Side-chain swaps in a nanobody against a small bacterial protein

The target was a bacterial gamma-butyrobetaine hydroxylase-like N-terminal domain-containing protein: MEKHIPVEINHVKAQRLVRITWDDGHVGDYPLEHLRGYCPCALCQGHDAALGTKFISVPGVGLQTIAPVGNYAVEFHWQDGHSTGIYSYDYLRSLCPCAACVSEQESE

The starting binder was a nanobody of 116 residues: QLQLVESGGGLVQAGGSMRLSCAASGSVEGYYMGWHRQAPGKQRELVAAILLGLTYYDDSVKGRFTISRDNTKNTVYLQMNSLKVEDTAVYYCARVDFGYRLRVYWGQGTQVTVSS

The predicted pose of the binder on its target:
């Protein structure tokens, strides 16, 4: 597999984030509102993908469960009832808000 | 579309304090917001960032600088204490939009000059 794969995905409830440990040793902390706000489903992103990825603010959103989708993605089941986004591992890596990941993507 | 306008820079003596402000024409709540700086002849470097409850500080400013935001005013702040001559730079506010492609919105910058 030439792509990064999570070795652990943990809902850190007290900090209201999902922690992903990747197979390259990287650890990413994803606030719940960050993940929910960048939900990739058609309802969240609209019908015109040419406008790019849209952020939707859902303050205080809670996470119910994290479910696998095949061997390449996860679903997040949100307490607001939303669960239609399929977050591929590549997409999750692109959402990593740590300084190193942001800097790498800025230079690309 | 989104506009970021920095203010609060100027001349300050070493050891002094200064607060920078970044007024956004749109929401800052829930977005990754950061301060970068660029000294003469150097590459722009990330100084501090804030995303919801997460903050980041470069080692050179940790303990001296504090990033914060006021979501009702769509404004991000950088409180700079114990300033050093090495902190002299143009300071830029940025918003990072994530997704399939990352997009960065930059302000025009505000000059901070720290004199000995």
């Amino acid at each position: 597999m030439e792509k990064h794969i999570p070795v652990e995905i943990n809902h850190v409830k007290a900090q209201r984030l999902v922690r992903i440990t990747w197979d390259d040793g990287h650890v990413g902390d994803y606030p719940l509102e960050h993940l929910r706000g960048y939900c990739p489903c058609a309802l969240c992103q609209g019908h015109d993908a040419a406008l790019g990825t849209k952020f939707i603010s859902v303050p205080g959103v809670g996470l119910q469960t994290i479910a696998p989708v095949g061997n390449y993605a996860v679903e997040f089941h949100w307490q607001d009832g939303h669960s239609t986004g399929i977050y591929s591992y590549d997409y999750l890596r692109s959402l990593c808000p740590c300084a190193a990941c942001v800097s790498e993507q800025e230079s690309e | 579309q989104l506009q970021l306008v920095e203010s609060g820079g100027g001349l300050v003596q070493a050891g002094g304090s200064m607060r920078l402000s970044c007024a956004a024409s749109g929401s800052v709540e829930g977005y990754y917001m950061g301060w970068h700086r660029q000294a003469p002849g150097k590459q722009r470097e990330l100084v501090a960032a804030i995303l919801l409850g997460l903050t980041y500080y470069d080692d050179s400013v940790k303990g001296r600088f504090t990033i914060s935001r006021d979501n009702t005013k769509n404004t991000v702040y950088l409180q700079m204490n114990s300033l050093k001559v090495e902190d002299t730079a143009v300071y830029y506010c940025a918003r990072v939009d994530f997704g399939y492609r990352l997009r960065v919105y930059w302000g025009q910058g505000t000059q901070v000059t720290v004199s000995s």

Residues are numbered sequentially along each chain, not by an antibody convention. Every structure and outcome here was computed, and none was measured at the bench.

The site centred on a largely nonpolar patch of the target, made of His34, Tyr38, Leu95, Pro97 and Val102, which met Phe98 in the nanobody's third binding loop, CDR3. That loop also reached the target's Thr53, Tyr91, Ser94, Gln105 and Glu106. CDR1 lay against the target's Phe55, Pro97 and Val102, while CDR2 covered the surface around Pro31 and extended to Ala99. Each round made one swap in the best design so far.

The first round tried Y31V, in CDR1, and what it did to predicted binding was reduce it sharply. The binder's Tyr31 had rested against the target's Phe55, ring against ring, but with valine the nanobody could not be placed reliably. A short, branched side chain probably lacked the reach for that contact, and the starting design was retained.

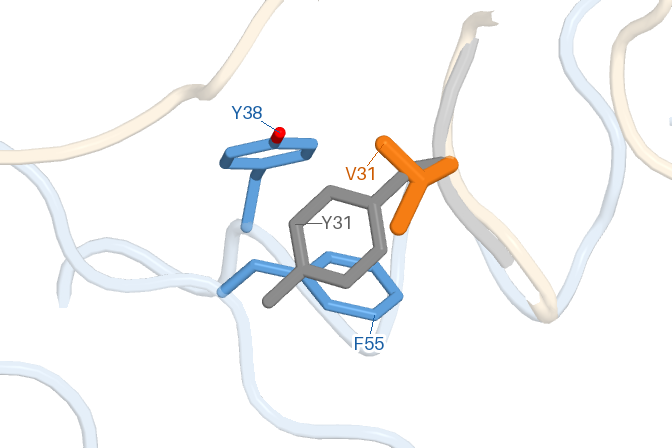
Y31V laid onto the earlier design's pose, with the old side chain in gray, the new one in orange and the target's Tyr38 and Phe55 in blue. The close-ups each come from a single predicted structure, whose polar contacts are dashed; the discussion ignores those that don't recur across predictions.

The Y31I variant was predicted to lose much of the starting affinity. It too gave no trustworthy arrangement of the complex. Isoleucine is greasy and a carbon larger than valine, so hydrophobicity alone seemed a poor substitute for tyrosine beside the target's Phe55. Tyr31 stayed.

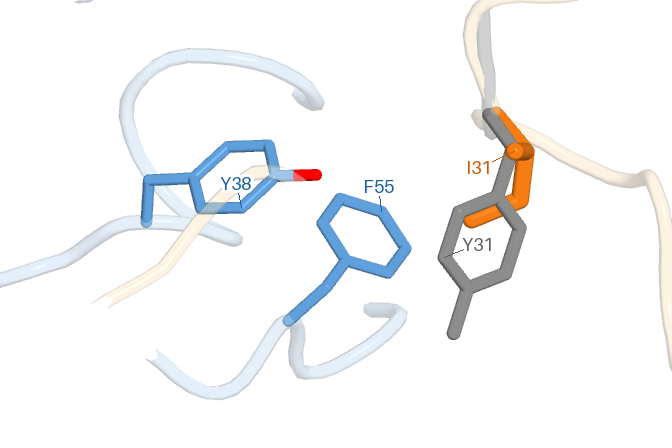
Y31I laid onto the earlier design's pose, beside the target's Tyr38 and Phe55.

Next came G30Y, predicted to bind more tightly than the start. The binder's Gly30 had only grazed the target's Phe55, whereas tyrosine settled against Glu33, Phe55 and Pro59. The binder's Leu52 gave up its own contact with Glu33, but covering fresh surface with a broad ring apparently outweighed that loss. This became the best design so far.

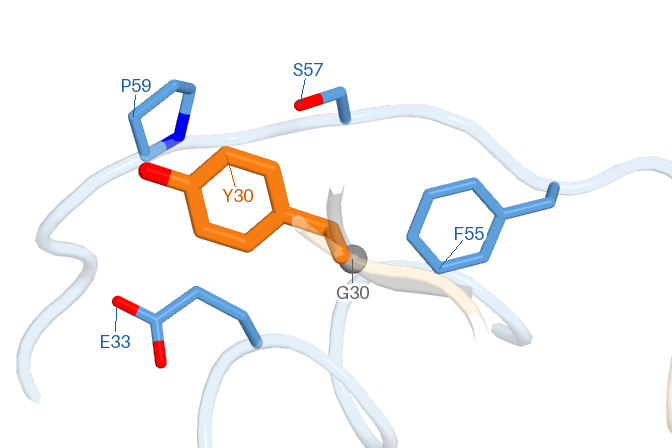
G30Y with the target's Glu33, Phe55, Ser57 and Pro59.

When Y31R was introduced on top of G30Y, modelled binding tightened, and the swap was kept. Arginine lay against the target's Phe55 just as tyrosine had, so the contacts alone did not explain the gain. One possibility is that its flat, positively charged tip suited the electron-rich face of an aromatic ring.

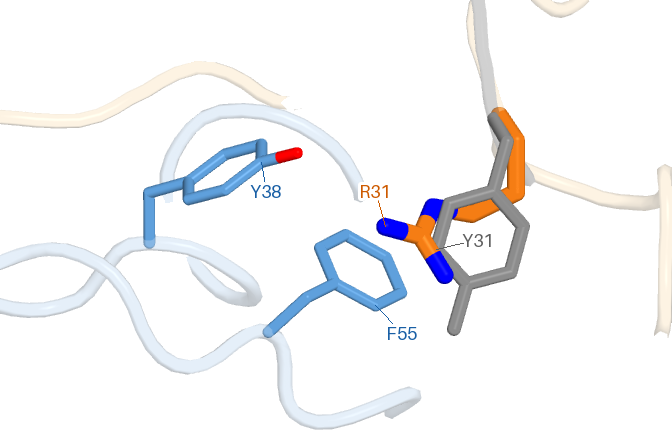
Y31R with the target's Tyr38 and Phe55.

Modelling V104T, in CDR3, suggested better binding. The binder's Val104 had presented a nonpolar side chain to the target's charged Glu106. Threonine has nearly the same shape but replaces a methyl with a hydroxyl, and it formed a hydrogen bond to that glutamate, the likely source of the gain. It was carried forward with G30Y and Y31R.

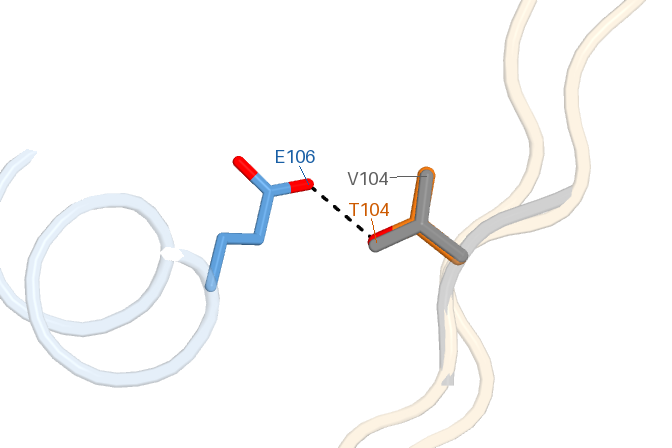
V104T with the target's Glu106.

The effect of F98N was a large drop in predicted binding. The binder's Phe98 had nestled among the target's His34, Tyr38, Leu95, Pro97 and Val102, with its backbone hydrogen-bonded to Tyr38. With asparagine, no dependable pose emerged. A small polar amide presumably could not cover this greasy patch as the ring had, and Phe98 was retained.

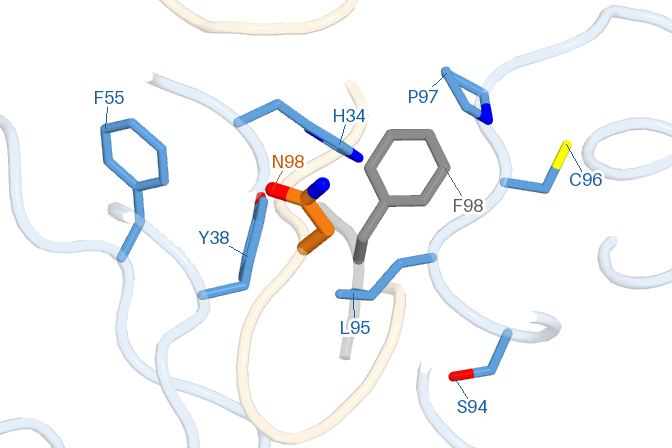
F98N laid onto the earlier design's pose, among target residues including His34, Tyr38, Leu95 and Pro97.

The L54F variant, in CDR2, was expected to lose affinity and was set aside. The binder's Leu54 had touched the target's Asp29 and Pro31. Phenylalanine kept Pro31 but traded Asp29 for Leu17. A new hydrophobic partner looks attractive on paper, yet the larger, stiffer ring may have fitted this surface less well.

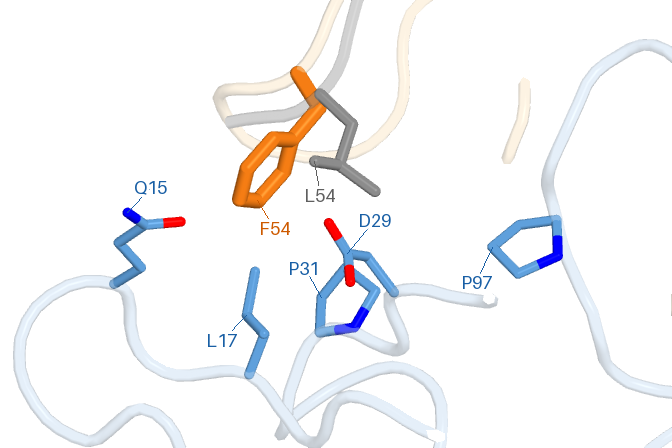
L54F with the target's Gln15, Leu17, Asp29, Pro31 and Pro97.

For L54P, the prediction was looser binding than the best design so far. Proline lost leucine's contacts with the target's Asp29 and Pro31 and made no lasting ones of its own. Its side chain curls back onto the backbone, which probably left it short of the target and may have strained the loop. Leu54 stayed.

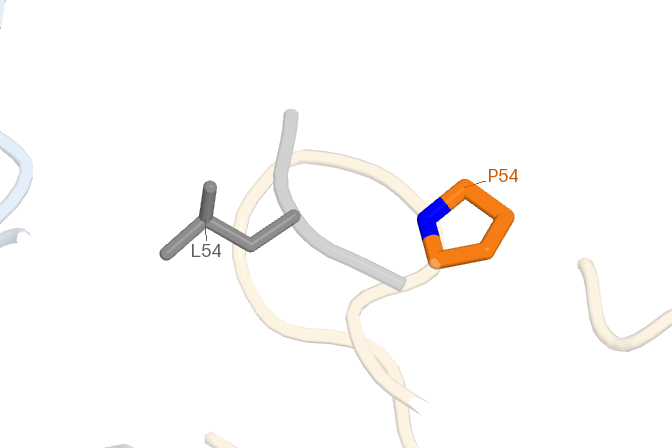
L54P with the old binder laid onto the new pose and no target residue near enough to draw.

Introducing L54Y gave looser computed binding. Like phenylalanine, tyrosine met the target's Leu17 and Pro31 and left Asp29, and it added a hydrogen bond to the backbone of Gln15. That bond was not enough to displace leucine. All three replacements had lost the Asp29 contact, which suggested that leucine's particular shape mattered here.

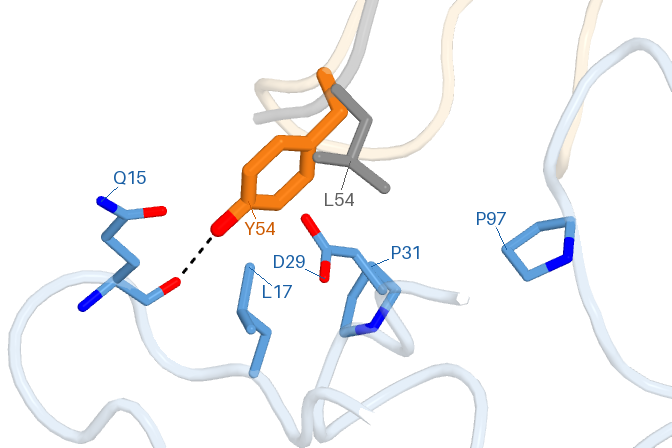
L54Y with the target's Gln15, Leu17, Asp29, Pro31 and Pro97.

Modelling R31V pointed to poorer binding, so Arg31 was kept. Arginine had leaned on the target's Phe55, while valine held no consistent contact. The penalty was milder than valine's in the first round, although both the background and the residue replaced now differed. Taken together, the swaps at this position suggested a need for a long side chain with a flat end.

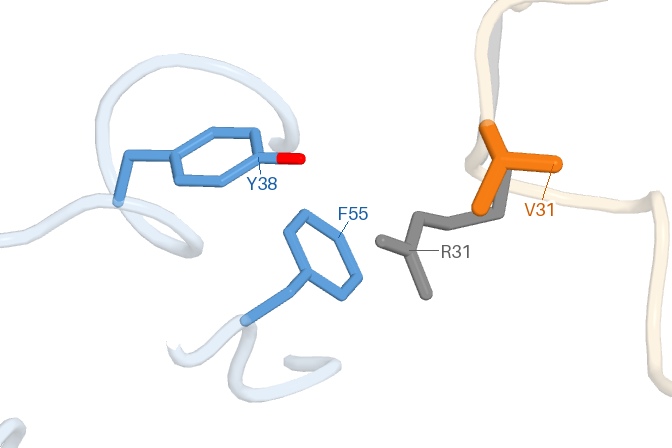
R31V with the target's Tyr38 and Phe55.

What L51T did to predicted binding was weaken it greatly. In CDR2, Leu51 had bridged the target's Pro31, His34 and Pro97, whereas threonine merely brushed the two prolines. The binder's Leu52 regained its contact with the target's Glu33 without making up the difference. Threonine had suited a glutamate neighbour at position 104, but here it seemed too short and polar, and the swap was dropped.

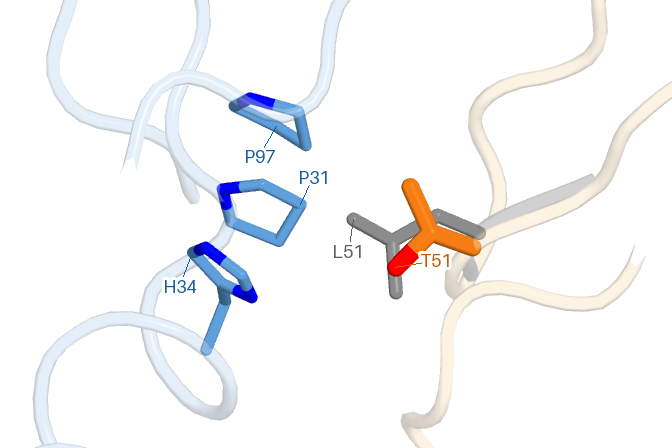
L51T with the target's Pro31, His34 and Pro97.

The L52P variant was predicted to lose a great deal of affinity and was not kept. The binder's Leu52 had sat against the target's Pro31, which the new proline hardly reached. That was a modest change in contacts for so large a loss. Because proline restricts backbone angles and lacks an amide hydrogen, it may also have disturbed the shape of CDR2.

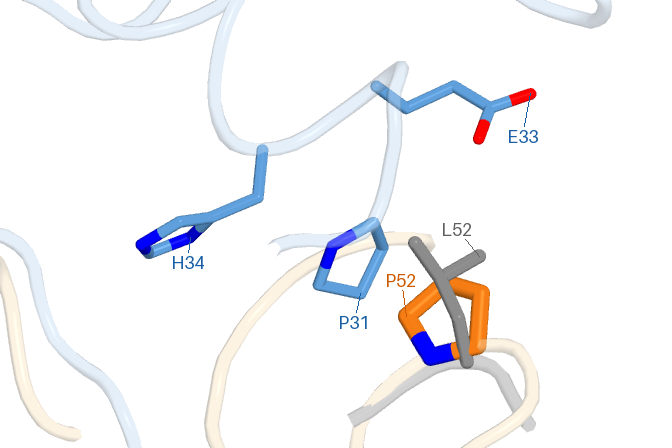
L52P with the target's Pro31, Glu33 and His34.

The next round brought L102R, in CDR3, computed to be far looser than the best design so far. The binder's Leu102 had lain against the target's Val102 and Gln105. Arginine kept Gln105 and hydrogen-bonded to the target's backbone at Ser94, Cys96 and Cys101, but both it and the binder's Val96 lost touch with Val102.

Other contacts along the loop shifted too. The binder's Phe98 picked up the target's Cys96, Gly99's bond to the target's Ser94 became one between backbones, and Tyr100 exchanged its backbone bond to the target's Thr53 for a hydrogen bond to Ser88. The new polar bonds apparently did not repay the lost nonpolar packing and the cost of drawing a charge out of water. Leu102 stayed.

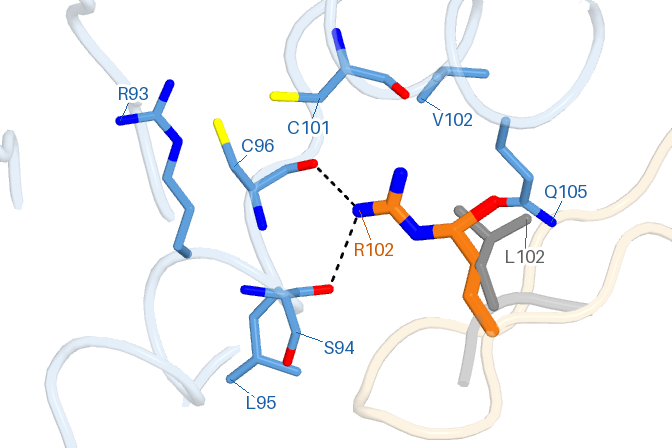
L102R among target residues including Ser94, Cys96, Cys101, Val102 and Gln105.

With L102D introduced, predicted binding was much looser, and the swap was discarded. Where leucine had met the target's Val102 and Gln105, there was now no reliable complex to inspect. Aspartate would plausibly be unwelcome beside the target's greasy Val102 and negative Glu106. Charges of both signs had now fared badly, which argued for a nonpolar side chain.

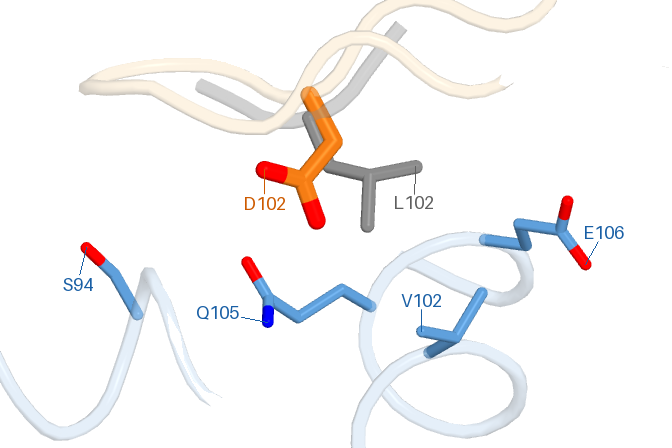
L102D laid onto the earlier design's pose, with the target's Ser94, Val102, Gln105 and Glu106.

Modelling G99R suggested far poorer binding. The binder's Gly99, next to Phe98 in CDR3, had hydrogen-bonded through its backbone to the target's Ser94. The arginine variant's placement was too uncertain for its contacts to be read. Glycine fits gaps and backbone bends that other residues cannot, and either property may have mattered. Gly99 was retained.

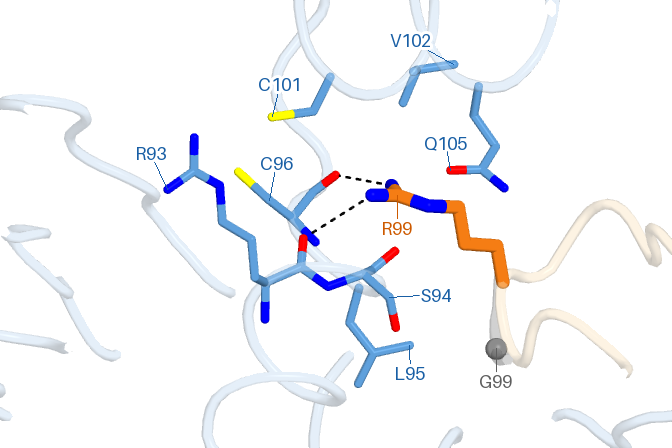
G99R among target residues including Arg93, Ser94, Leu95 and Cys96.

The effect of Y56M, in CDR2, was to reduce predicted binding. The binder's Tyr56 had covered the target's Ala99, while methionine touched the neighbouring Cys98 instead. A rigid, flat ring may have made a better lid for the small alanine than a slender, flexible chain could. Tyr56 stayed.

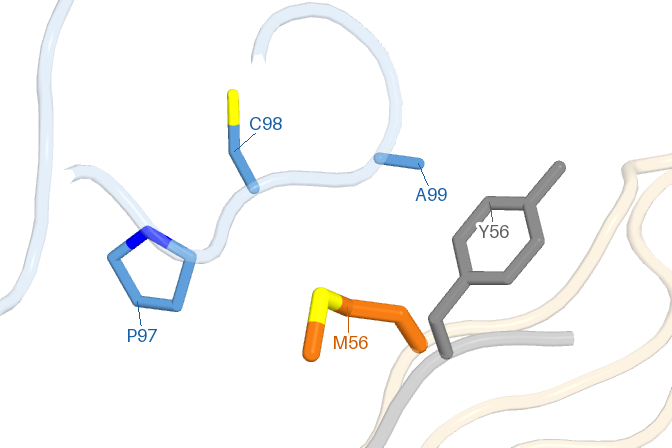
Y56M with the target's Pro97, Cys98 and Ala99.

The G99N variant was expected to lose affinity heavily and was set aside. Glycine had supplied a backbone bond to the target's Ser94, but with asparagine no convincing binding mode appeared. Asparagine is neutral and fairly small, so arginine's charge and length were unlikely to be the whole trouble at this position.

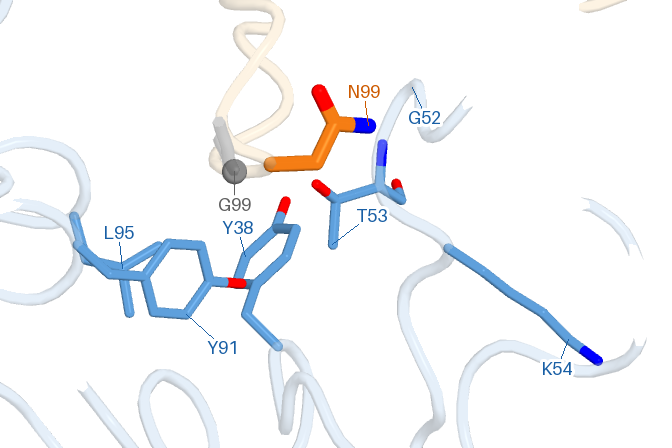
G99N laid onto the earlier design's pose, near target residues including Tyr38, Thr53, Tyr91 and Leu95.

For G99W, the prediction was far looser binding than the best design so far. Tryptophan found the target's Phe55, but the backbone bond to Ser94 disappeared, as did the one from the binder's Tyr100 to the target's Thr53. Three very different side chains had each cost a lot, suggesting that the loop needed glycine to lie closely against the target. Gly99 was kept.

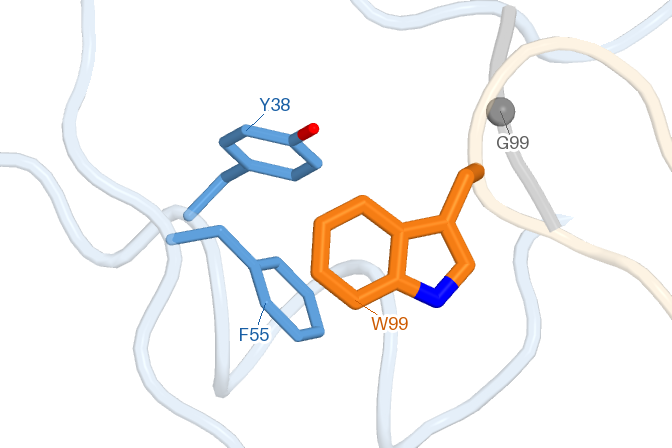
G99W with the old binder laid onto the new pose, beside the target's Tyr38 and Phe55.

The best design overall carried G30Y, Y31R and V104T. It was predicted to bind far better than the start, and its interface was modelled with confidence.

Its sequence was: QLQLVESGGGLVQAGGSMRLSCAASGSVEYRYMGWHRQAPGKQRELVAAILLGLTYYDDSVKGRFTISRDNTKNTVYLQMNSLKVEDTAVYYCARVDFGYRLRTYWGQGTQVTVSS

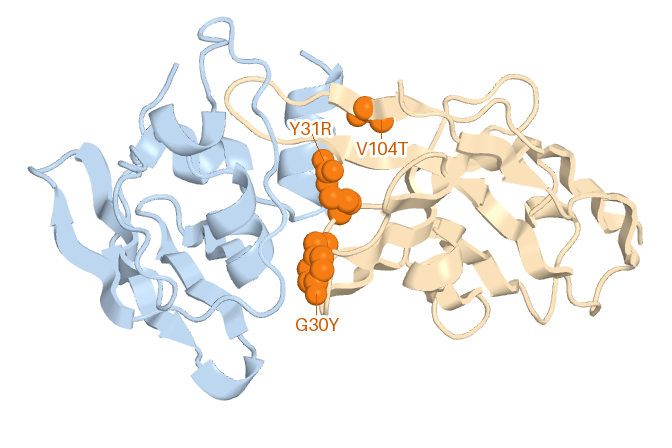
The whole final complex, with the target in pale blue, the binder in pale orange and the side chains that differ from the start as orange spheres.

Against this target, the predictions favoured a CDR3 with an aromatic ring at position 98 for the central nonpolar patch, glycine at 99 for a backbone bond to the target's Ser94, leucine at 102 against the target's Val102, and a small hydrogen-bond donor at 104 facing Glu106. In CDR1 they favoured side chains that reached the target's Phe55, with tyrosine at 30 and arginine ahead of tyrosine at 31. In CDR2 they favoured leucines at 51, 52 and 54 around the target's Pro31, and tyrosine at 56 over Ala99. The binder's Tyr32, Leu46, Val96 and Tyr100 also made contact, but were never varied.

The predictions weighed against valine or isoleucine at binder position 31, small polar residues at 51 or 98, proline at 52 or 54, aromatic rings at 54, methionine at 56, a charge at 102 and every side chain tried at 99. They favoured new contacts that left the central packing and backbone hydrogen bonds intact.